Side-chain swaps in a minibinder against an HPr family phosphocarrier protein

The target was an HPr family phosphocarrier protein from Bacillota.

Target sequence: MVEEKVVLDNDIGLMGRPAANFIQTAKKFLADVYLERDHKVFNGKSIMSVLSMGAGKGAKFTLRTDGPDEKEALEALLTYLKHDITLY

Starting minibinder: SSIEAIVEEVKQLIDDAEGISESEKDIASELIQELGSAPPGSKRYKKAEDRLEEFLEAFIAEFAQ

This is the structural model for those sequences.
């Protein structure tokens, strides 16, 4: 299990198309993906769960991956959240 | 409420998608209405949420574009 703290810097946050792109990336990996915010845990492979987190610009949460490819999953999702999310 | 925000986000995703037919949008609209009217934490809410999850997953590539 590995984890990293994230602060969103894009205008929309992790909603709309950014959320859909996150899900598509997360589903490429075998590891479970969790987002933790305000003492609640969200399923990072569930679009309804991610939308329910309501993470707008400046939101802070922990990204956690747990599984055989957990390091690769964490790196890919961090790259998406820190760099690619602003491209869309 | 947070449920109202989720309803609006899902509506926007559906409206923006090009590869979803009008009949499929009508199905999604019914599920969204059920989600917004069901008591949070209820069996009705969970069922609507699960069906919406299935619907959105079937079209995730259309939303991710």
């Amino acid at each position: 299990m590995v984890e990293e703290k994230v602060v969103l810097d894009n205008d929309i946050g992790l909603m709309g198309r950014p959320a859909a792109n996150f899900i598509q990336t997360a589903k490429k990996f075998l590891a479970d993906v969790y987002l933790e915010r305000d003492h609640k845990v969200f399923n990072g492979k569930s679009i309804m769960s991610v939308l329910s987190m309501g993470a707008g610009k400046g939101a802070k949460f922990t990204l956690r991956t747990d599984g055989p490819d957990e390091k690769e999953a964490l790196e890919a999702l961090l790259t998406y959240l820190k760099h690619d999310i602003t491209l869309y | 409420s947070s449920i109202e925000a989720i309803v609006e986000e899902v509506k926007q995703l559906i409206d923006d998608a090009e590869g979803i037919s009008e009949s499929e949008k009508d199905i999604a609209s019914e599920l969204i209405q059920e989600l917004g009217s069901a008591p949070p934490g209820s069996k009705r809410y969970k069922k609507a949420e699960d069906r919406l999850e299935e619907f959105l997953e079937a079209f995730i590539a259309e939303f991710a574009q």

Every structure and binding outcome described here was predicted by computation, and none was measured.

1. The first candidate combined p.Glu53Asp and p.Ile60Val in the binder's third helix. Glu53 had hydrogen-bonded to target Ser46 and the backbone of Ile47 and Met48, while Ile60 lay against target Ala20 and Ile23. The pair was predicted to impair binding, so the starting sequence remained the working design. Asp53 kept the glutamate's contacts, and Val60 touched target Ile23 and Gln24 but left Ala20. Shorter reach may have mattered at either position.

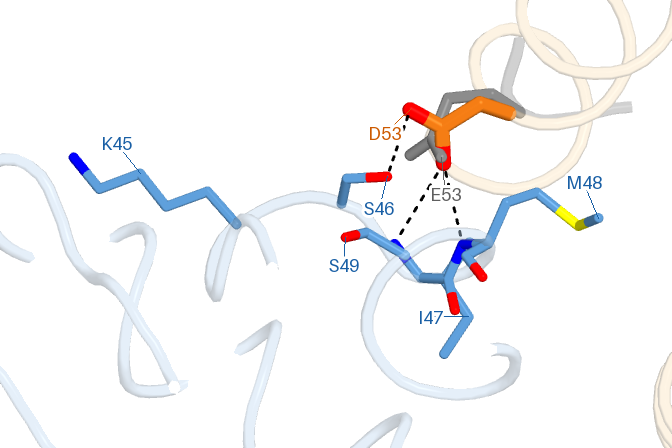
The p.Glu53Asp swap beside target Ser46, Ile47 and Met48, with the old side chain gray, the new one orange and target residues blue. Each close-up shows one of several predicted models, with close polar atoms joined by dashes; the text goes by what most predictions agree on, which may be fewer bonds.

2. Next, p.Ile60Arg and p.Ala61Val changed the isoleucine resting on target Ala20 and Ile23 and its neighbor, which grazed target Gln24. The predicted effect was strongly negative. No reliable placement on the target emerged. A long, charged arginine plausibly suited that nonpolar patch poorly, although the valine could also have contributed.

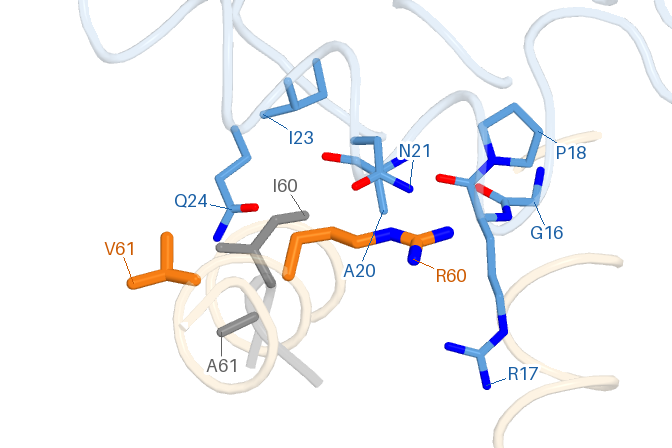
The p.Ile60Arg and p.Ala61Val swaps, overlaid on the earlier pose near target Ala20, Ile23 and Gln24.

3. In the first helix, p.Glu9Arg replaced a glutamate that touched target Met15 and hydrogen-bonded to the backbone of Gly16. This swap was expected to enhance affinity and entered the working design. Arg9 kept the contact with target Met15, lay against Leu51 and hydrogen-bonded to that residue's backbone instead. Binder Leu13 also gained contact with target Ile47. Arginine probably helped by offering both a long stem for packing and a tip that can donate hydrogen bonds.

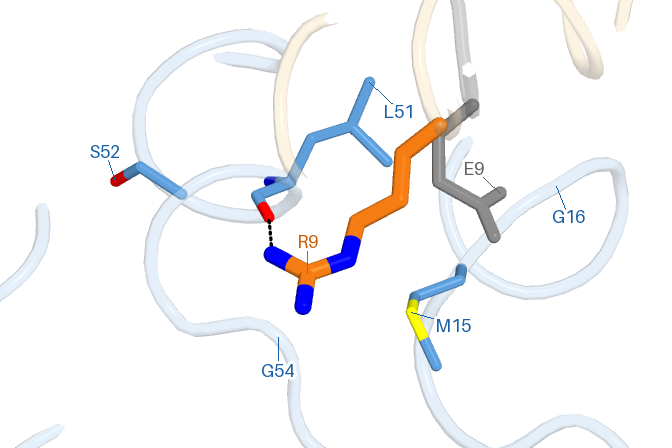
The p.Glu9Arg swap among target Met15, Gly16 and Leu51.

4. With Arg9 in place, p.Glu53Asp alone shortened the side chain that hydrogen-bonded to the target's Ser46 to Met48 segment and packed against both ends of it. The candidate was inferior by the score and was set aside. Asp53 preserved the hydrogen bonds and the Met48 contact but no longer packed against Ser46. With one methylene fewer, it may have fitted less snugly in this background.

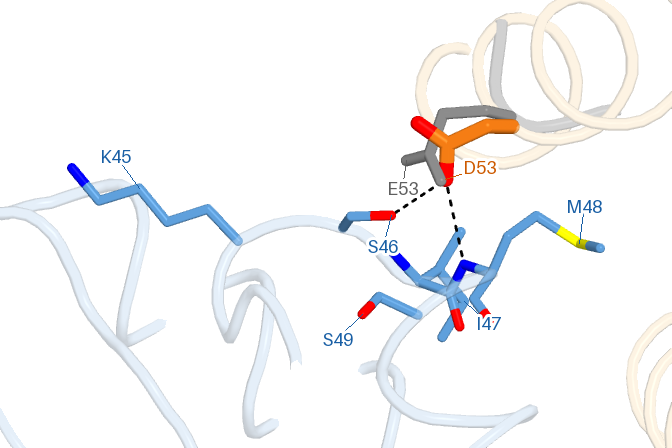
The p.Glu53Asp swap facing the target segment from Lys45 to Ser49.

5. The swaps p.Leu13Phe and p.Ala61Tyr introduced two aromatic rings. Binder Leu13 had contacted target Gly16 and Ile47, whereas Ala61 had only brushed target Gln24. Predicted binding was essentially unchanged, and neither swap was kept. Phe13 added target Ala20 and Leu51 to its partners, Tyr61 settled against target Gln24, and binder Phe63 gained target Ala20. The contacts did not explain why this broader packing brought no benefit.

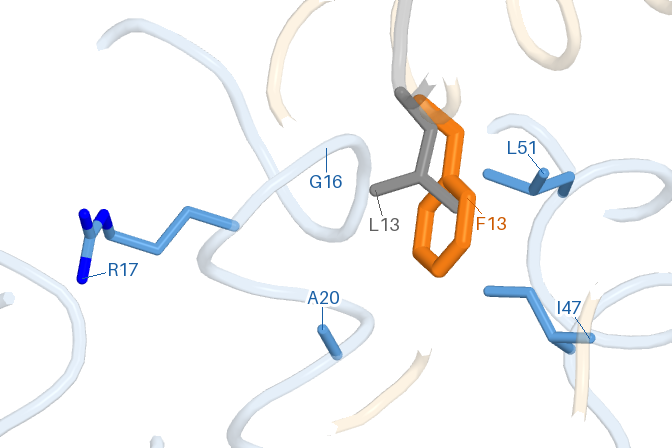
The p.Leu13Phe swap near target Gly16, Ala20, Ile47 and Leu51.

6. With p.Ile60Ala, a side chain that lay against target Ala20, Ile23 and Ile47 became a methyl group. This was predicted to destabilize the complex severely. The binder's position became too uncertain to assign contacts. Alanine favors helices, so the likelier cause was the loss of nonpolar bulk spanning that patch.

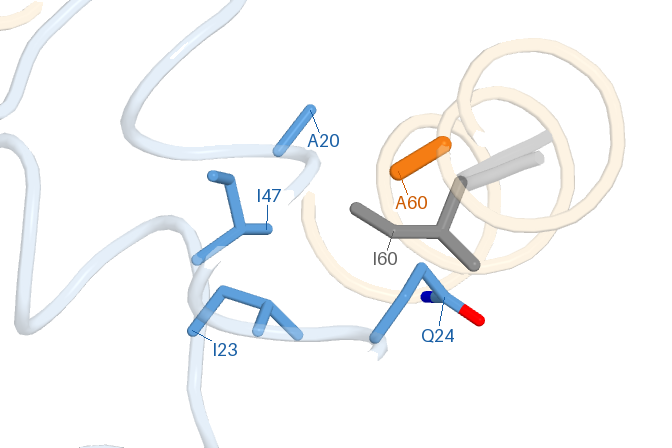
The p.Ile60Ala swap opposite target Ala20, Ile23 and Ile47.

7. Binder Val10, in contact with target Met48, was lengthened by p.Val10Met. The candidate was far inferior by the score and yielded no dependable bound arrangement. Both residues are nonpolar, which suggested a problem of size or shape: the site may have had room only for a compact side chain.

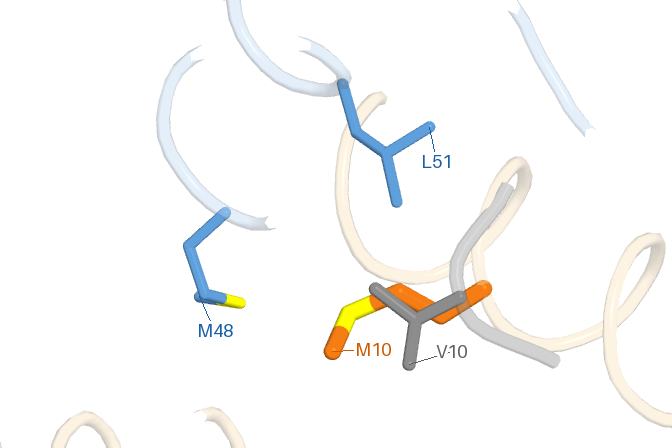
The p.Val10Met swap beside target Met48 and Leu51.

8. This candidate joined p.Glu53Tyr, at the residue hydrogen-bonded to target Ser46, Ile47 and Met48, with p.Ile60Ala, at the residue touching target Ala20, Ile23 and Ile47. Together they were expected to reduce affinity greatly. The binder could not be placed with confidence. Because the alanine swap had done the same by itself, the result said little about tyrosine.

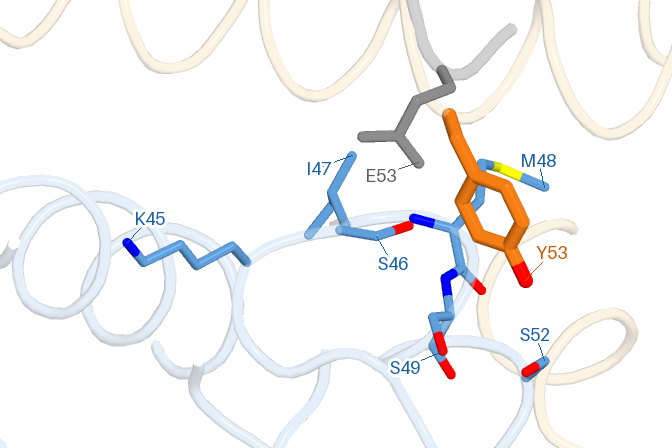
The p.Glu53Tyr swap, superimposed on the earlier pose by target Ser46, Ile47 and Met48.

9. The swaps p.Leu56Lys and p.Ala64Pro both fell in the third helix, where Leu56 had packed against target Ile47 and Met48, and Ala64 against target Ala20 and Asn21. They were predicted to impair binding sharply, and no trustworthy pose was found. Lysine may have put a charge against a hydrophobic surface, and proline may have distorted the end of the helix. Their effects could not be separated.

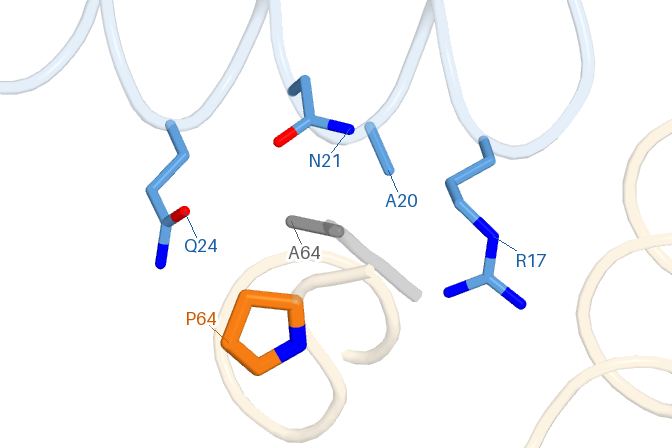
The p.Ala64Pro swap, laid over the earlier pose near target Ala20 and Asn21.

10. At the binder's C terminus came p.Ala64Asp and p.Gln65Asn. Ala64 had rested on target Ala20 and Asn21, and the backbone of Gln65 had hydrogen-bonded to that same asparagine. The predicted effect was negative. Asp64 only skimmed target Asn21, and Asn65 found no consistent partner. A carboxylate may have fitted poorly where a methyl group had tucked in, but neither swap was tested alone.

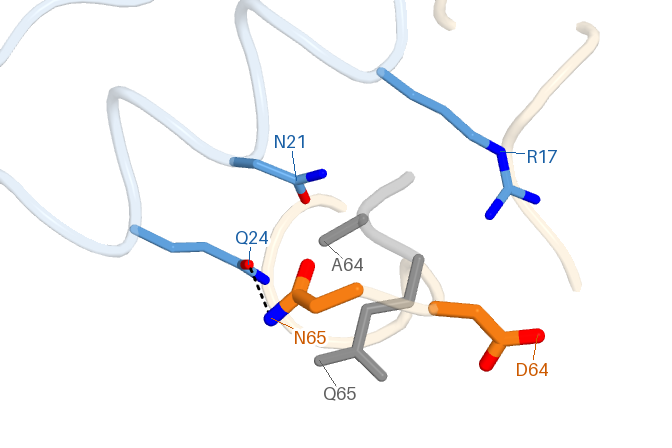
The p.Ala64Asp and p.Gln65Asn swaps near target Arg17, Asn21 and Gln24, with the old binder overlaid on the new pose.

11. Binder Glu57 formed a salt bridge with target Lys27, and p.Glu57Ser put a small, neutral residue there. The swap was predicted to stabilize the complex and joined Arg9 in the working design. Ser57 made only glancing contact with target Lys27 and Ile47, so the contacts did not account for the gain. One possibility was that the salt bridge had not repaid the cost of desolvating and ordering two flexible, charged side chains.

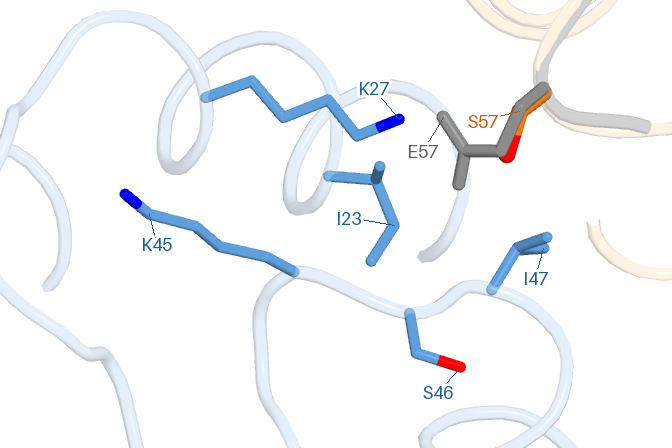
The p.Glu57Ser swap near target Lys27 and Ile47.

12. The next candidate carried p.Arg9Thr and p.Ile60His. Arg9 had engaged target Met15 and Leu51, and Ile60 had covered target Ala20, Ile23 and Ile47. The combination was expected to reduce affinity and was dropped. Thr9 touched target Gly16 and Leu51 and hydrogen-bonded to the Gly16 backbone, while His60 held no lasting contact. The binder shifted: its Ile6 met target Leu51, its Asp16 formed a salt bridge with target Arg17, and its Glu62 reached target Gln24. Meanwhile, its Leu13 left target Gly16, and its Ala64 left target Ala20 and Asn21. The new contacts apparently did not make up for those lost.

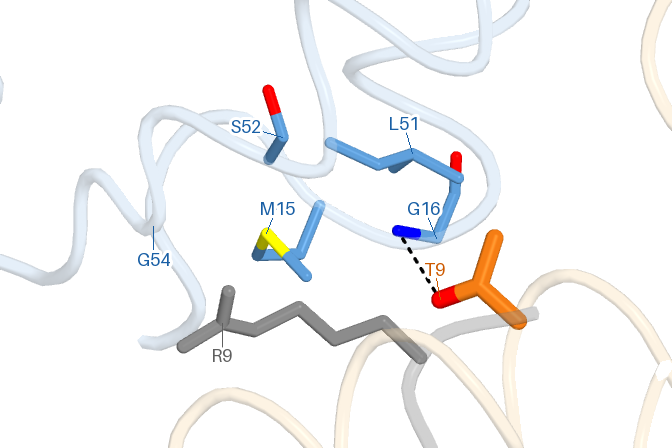
The p.Arg9Thr swap among target Met15, Gly16 and Leu51.

13. The swap p.Val10His placed a polar ring where valine had touched target Met48. Its predicted effect was large and negative, leaving the binding geometry unresolved. Histidine and methionine differ chemically but are both larger than valine, which strengthened the inference that space at this position was tight.

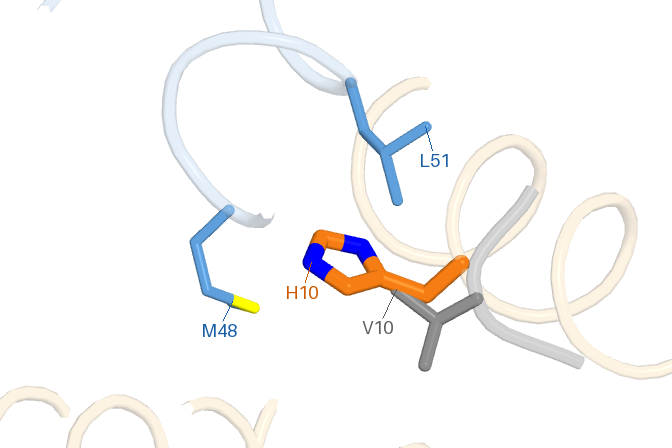
The p.Val10His swap next to target Met48 and Leu51.

14. With p.Phe63Tyr, a hydroxyl was added to a binder residue in faint contact with target Arg17 and Ala20. This candidate was inferior to the working design by the score. Tyr63 packed against target Ala20 and used its backbone to hydrogen-bond to Arg17, but binder Ile60 lost contact with target Ile23. That loss may have outweighed the local gains.

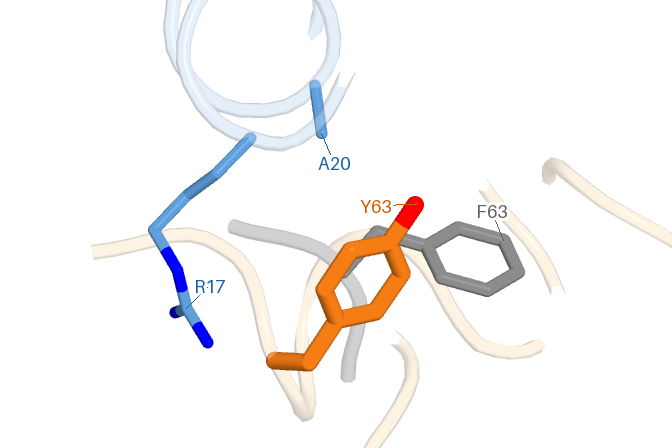
The p.Phe63Tyr swap beside target Arg17 and Ala20.

15. The swap p.Glu53Leu put a hydrocarbon side chain in place of the carboxylate bonded to target Ser46 and the backbone of Ile47 and Met48. It was predicted to destabilize the complex greatly, and no credible pose remained. Those target residues sit at the start of a helix, where backbone NH groups lack their usual partners. Glutamate probably capped them by accepting hydrogen bonds, which a leucine side chain cannot do.

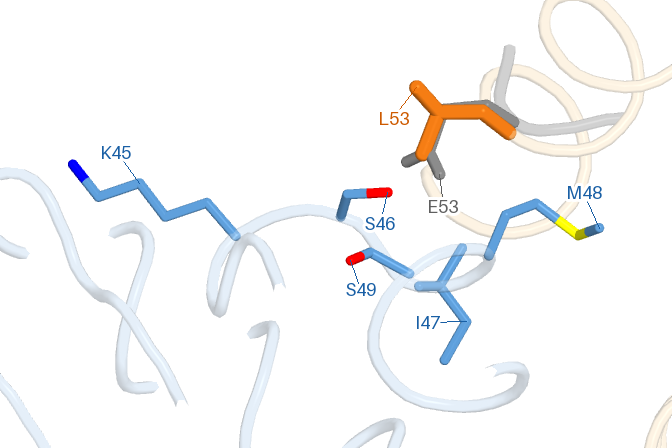
The p.Glu53Leu swap, overlaid on the earlier pose at target Ser46, Ile47 and Met48.

16. The swaps p.Leu35Phe, in the second helix, and p.Glu49Phe, in the third, both faced target Met48. Binder Leu35 had scarcely reached it, while Glu49 had lain against it. The pair was predicted to improve binding, and both were carried into the working design. Each ring packed against target Met48, binder Val10 gave up that contact, and binder Arg9 gained target Gly54. Aromatic rings interact well with methionine and may have enclosed it better, though neither swap could be credited individually.

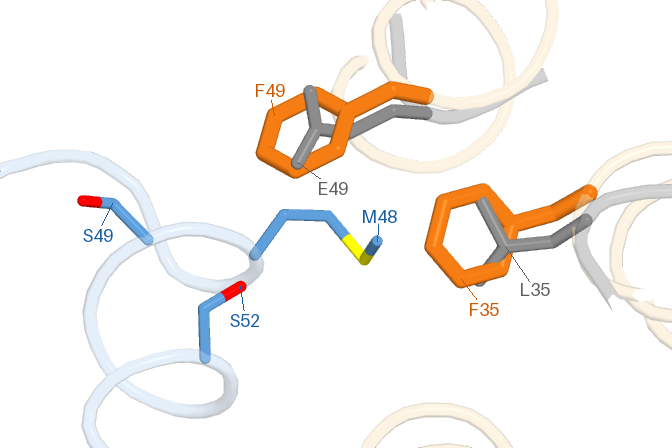
The p.Leu35Phe and p.Glu49Phe swaps near target Met48, Ser49 and Ser52.

17. In this new background, p.Glu53Asp again shortened the residue hydrogen-bonded to target Ser46, Ile47 and Met48. The predicted effect was roughly neutral, and the working design kept glutamate. Asp53 retained the same contacts, including packing against target Ser46, while binder Arg9 lost target Gly54. Comparison with candidate 4 suggested that the cost of the shorter acid depended on its surroundings.

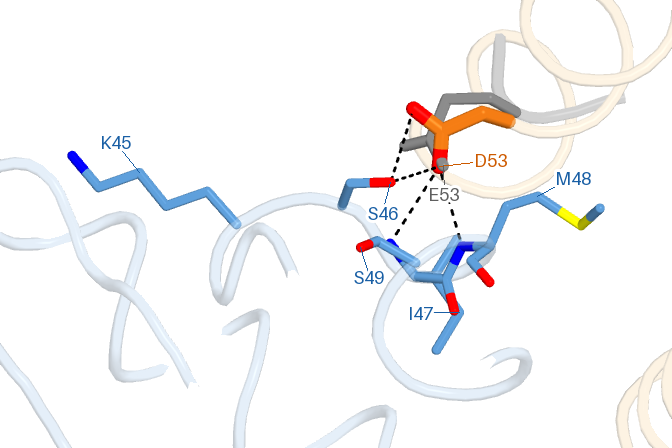
The p.Glu53Asp swap alongside target Ser46, Ile47 and Met48.

The best design overall was candidate 16, which carried p.Glu9Arg, p.Leu35Phe, p.Glu49Phe and p.Glu57Ser. It was far superior to the starting design by the score, and its interface was predicted with confidence.

Final sequence: SSIEAIVERVKQLIDDAEGISESEKDIASELIQEFGSAPPGSKRYKKAFDRLEEFLSAFIAEFAQ

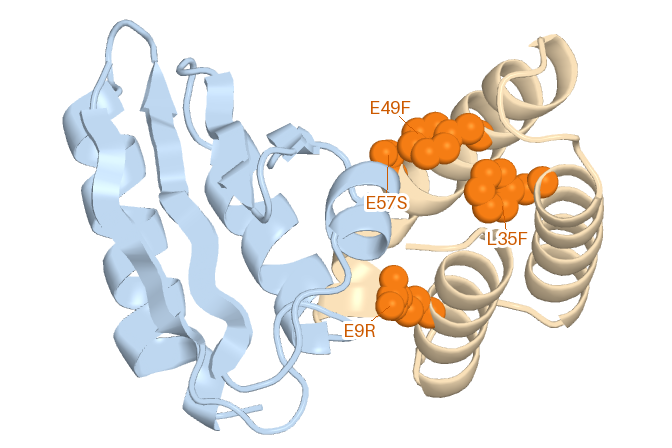
The final complex, with the target pale blue, the binder pale orange and the side chains that differ from the start as orange spheres.

The predictions favored a binder that surrounded target Met48 with nonpolar side chains, here Phe35, Phe49, Leu52 and Leu56, and covered target Ile47 with Leu13, Leu56 and Ile60. Beside this patch, they favored a carboxylate at binder position 53 to engage target Ser46 and the adjoining backbone, with glutamate more dependable than aspartate. Isoleucine, which also reached target Ile23, remained the best-supported choice at binder position 60. Toward the edges, arginine was preferred to glutamate at binder position 9, facing target Met15 and Leu51, and serine to glutamate at position 57. Binder Ala64 and Gln65 held the contacts near target Arg17, Ala20 and Asn21.

The clearest changes to avoid in the binder, according to the predictions, were enlarging Val10, removing the carboxylate at position 53 and trimming Ile60 to alanine, with a smaller penalty for tyrosine at 63. Charged residues at 56, 60 or 64, histidine at 60 and proline at 64 were also suspect, but appeared only in paired swaps. Extra contacts alone did not ensure better predicted binding.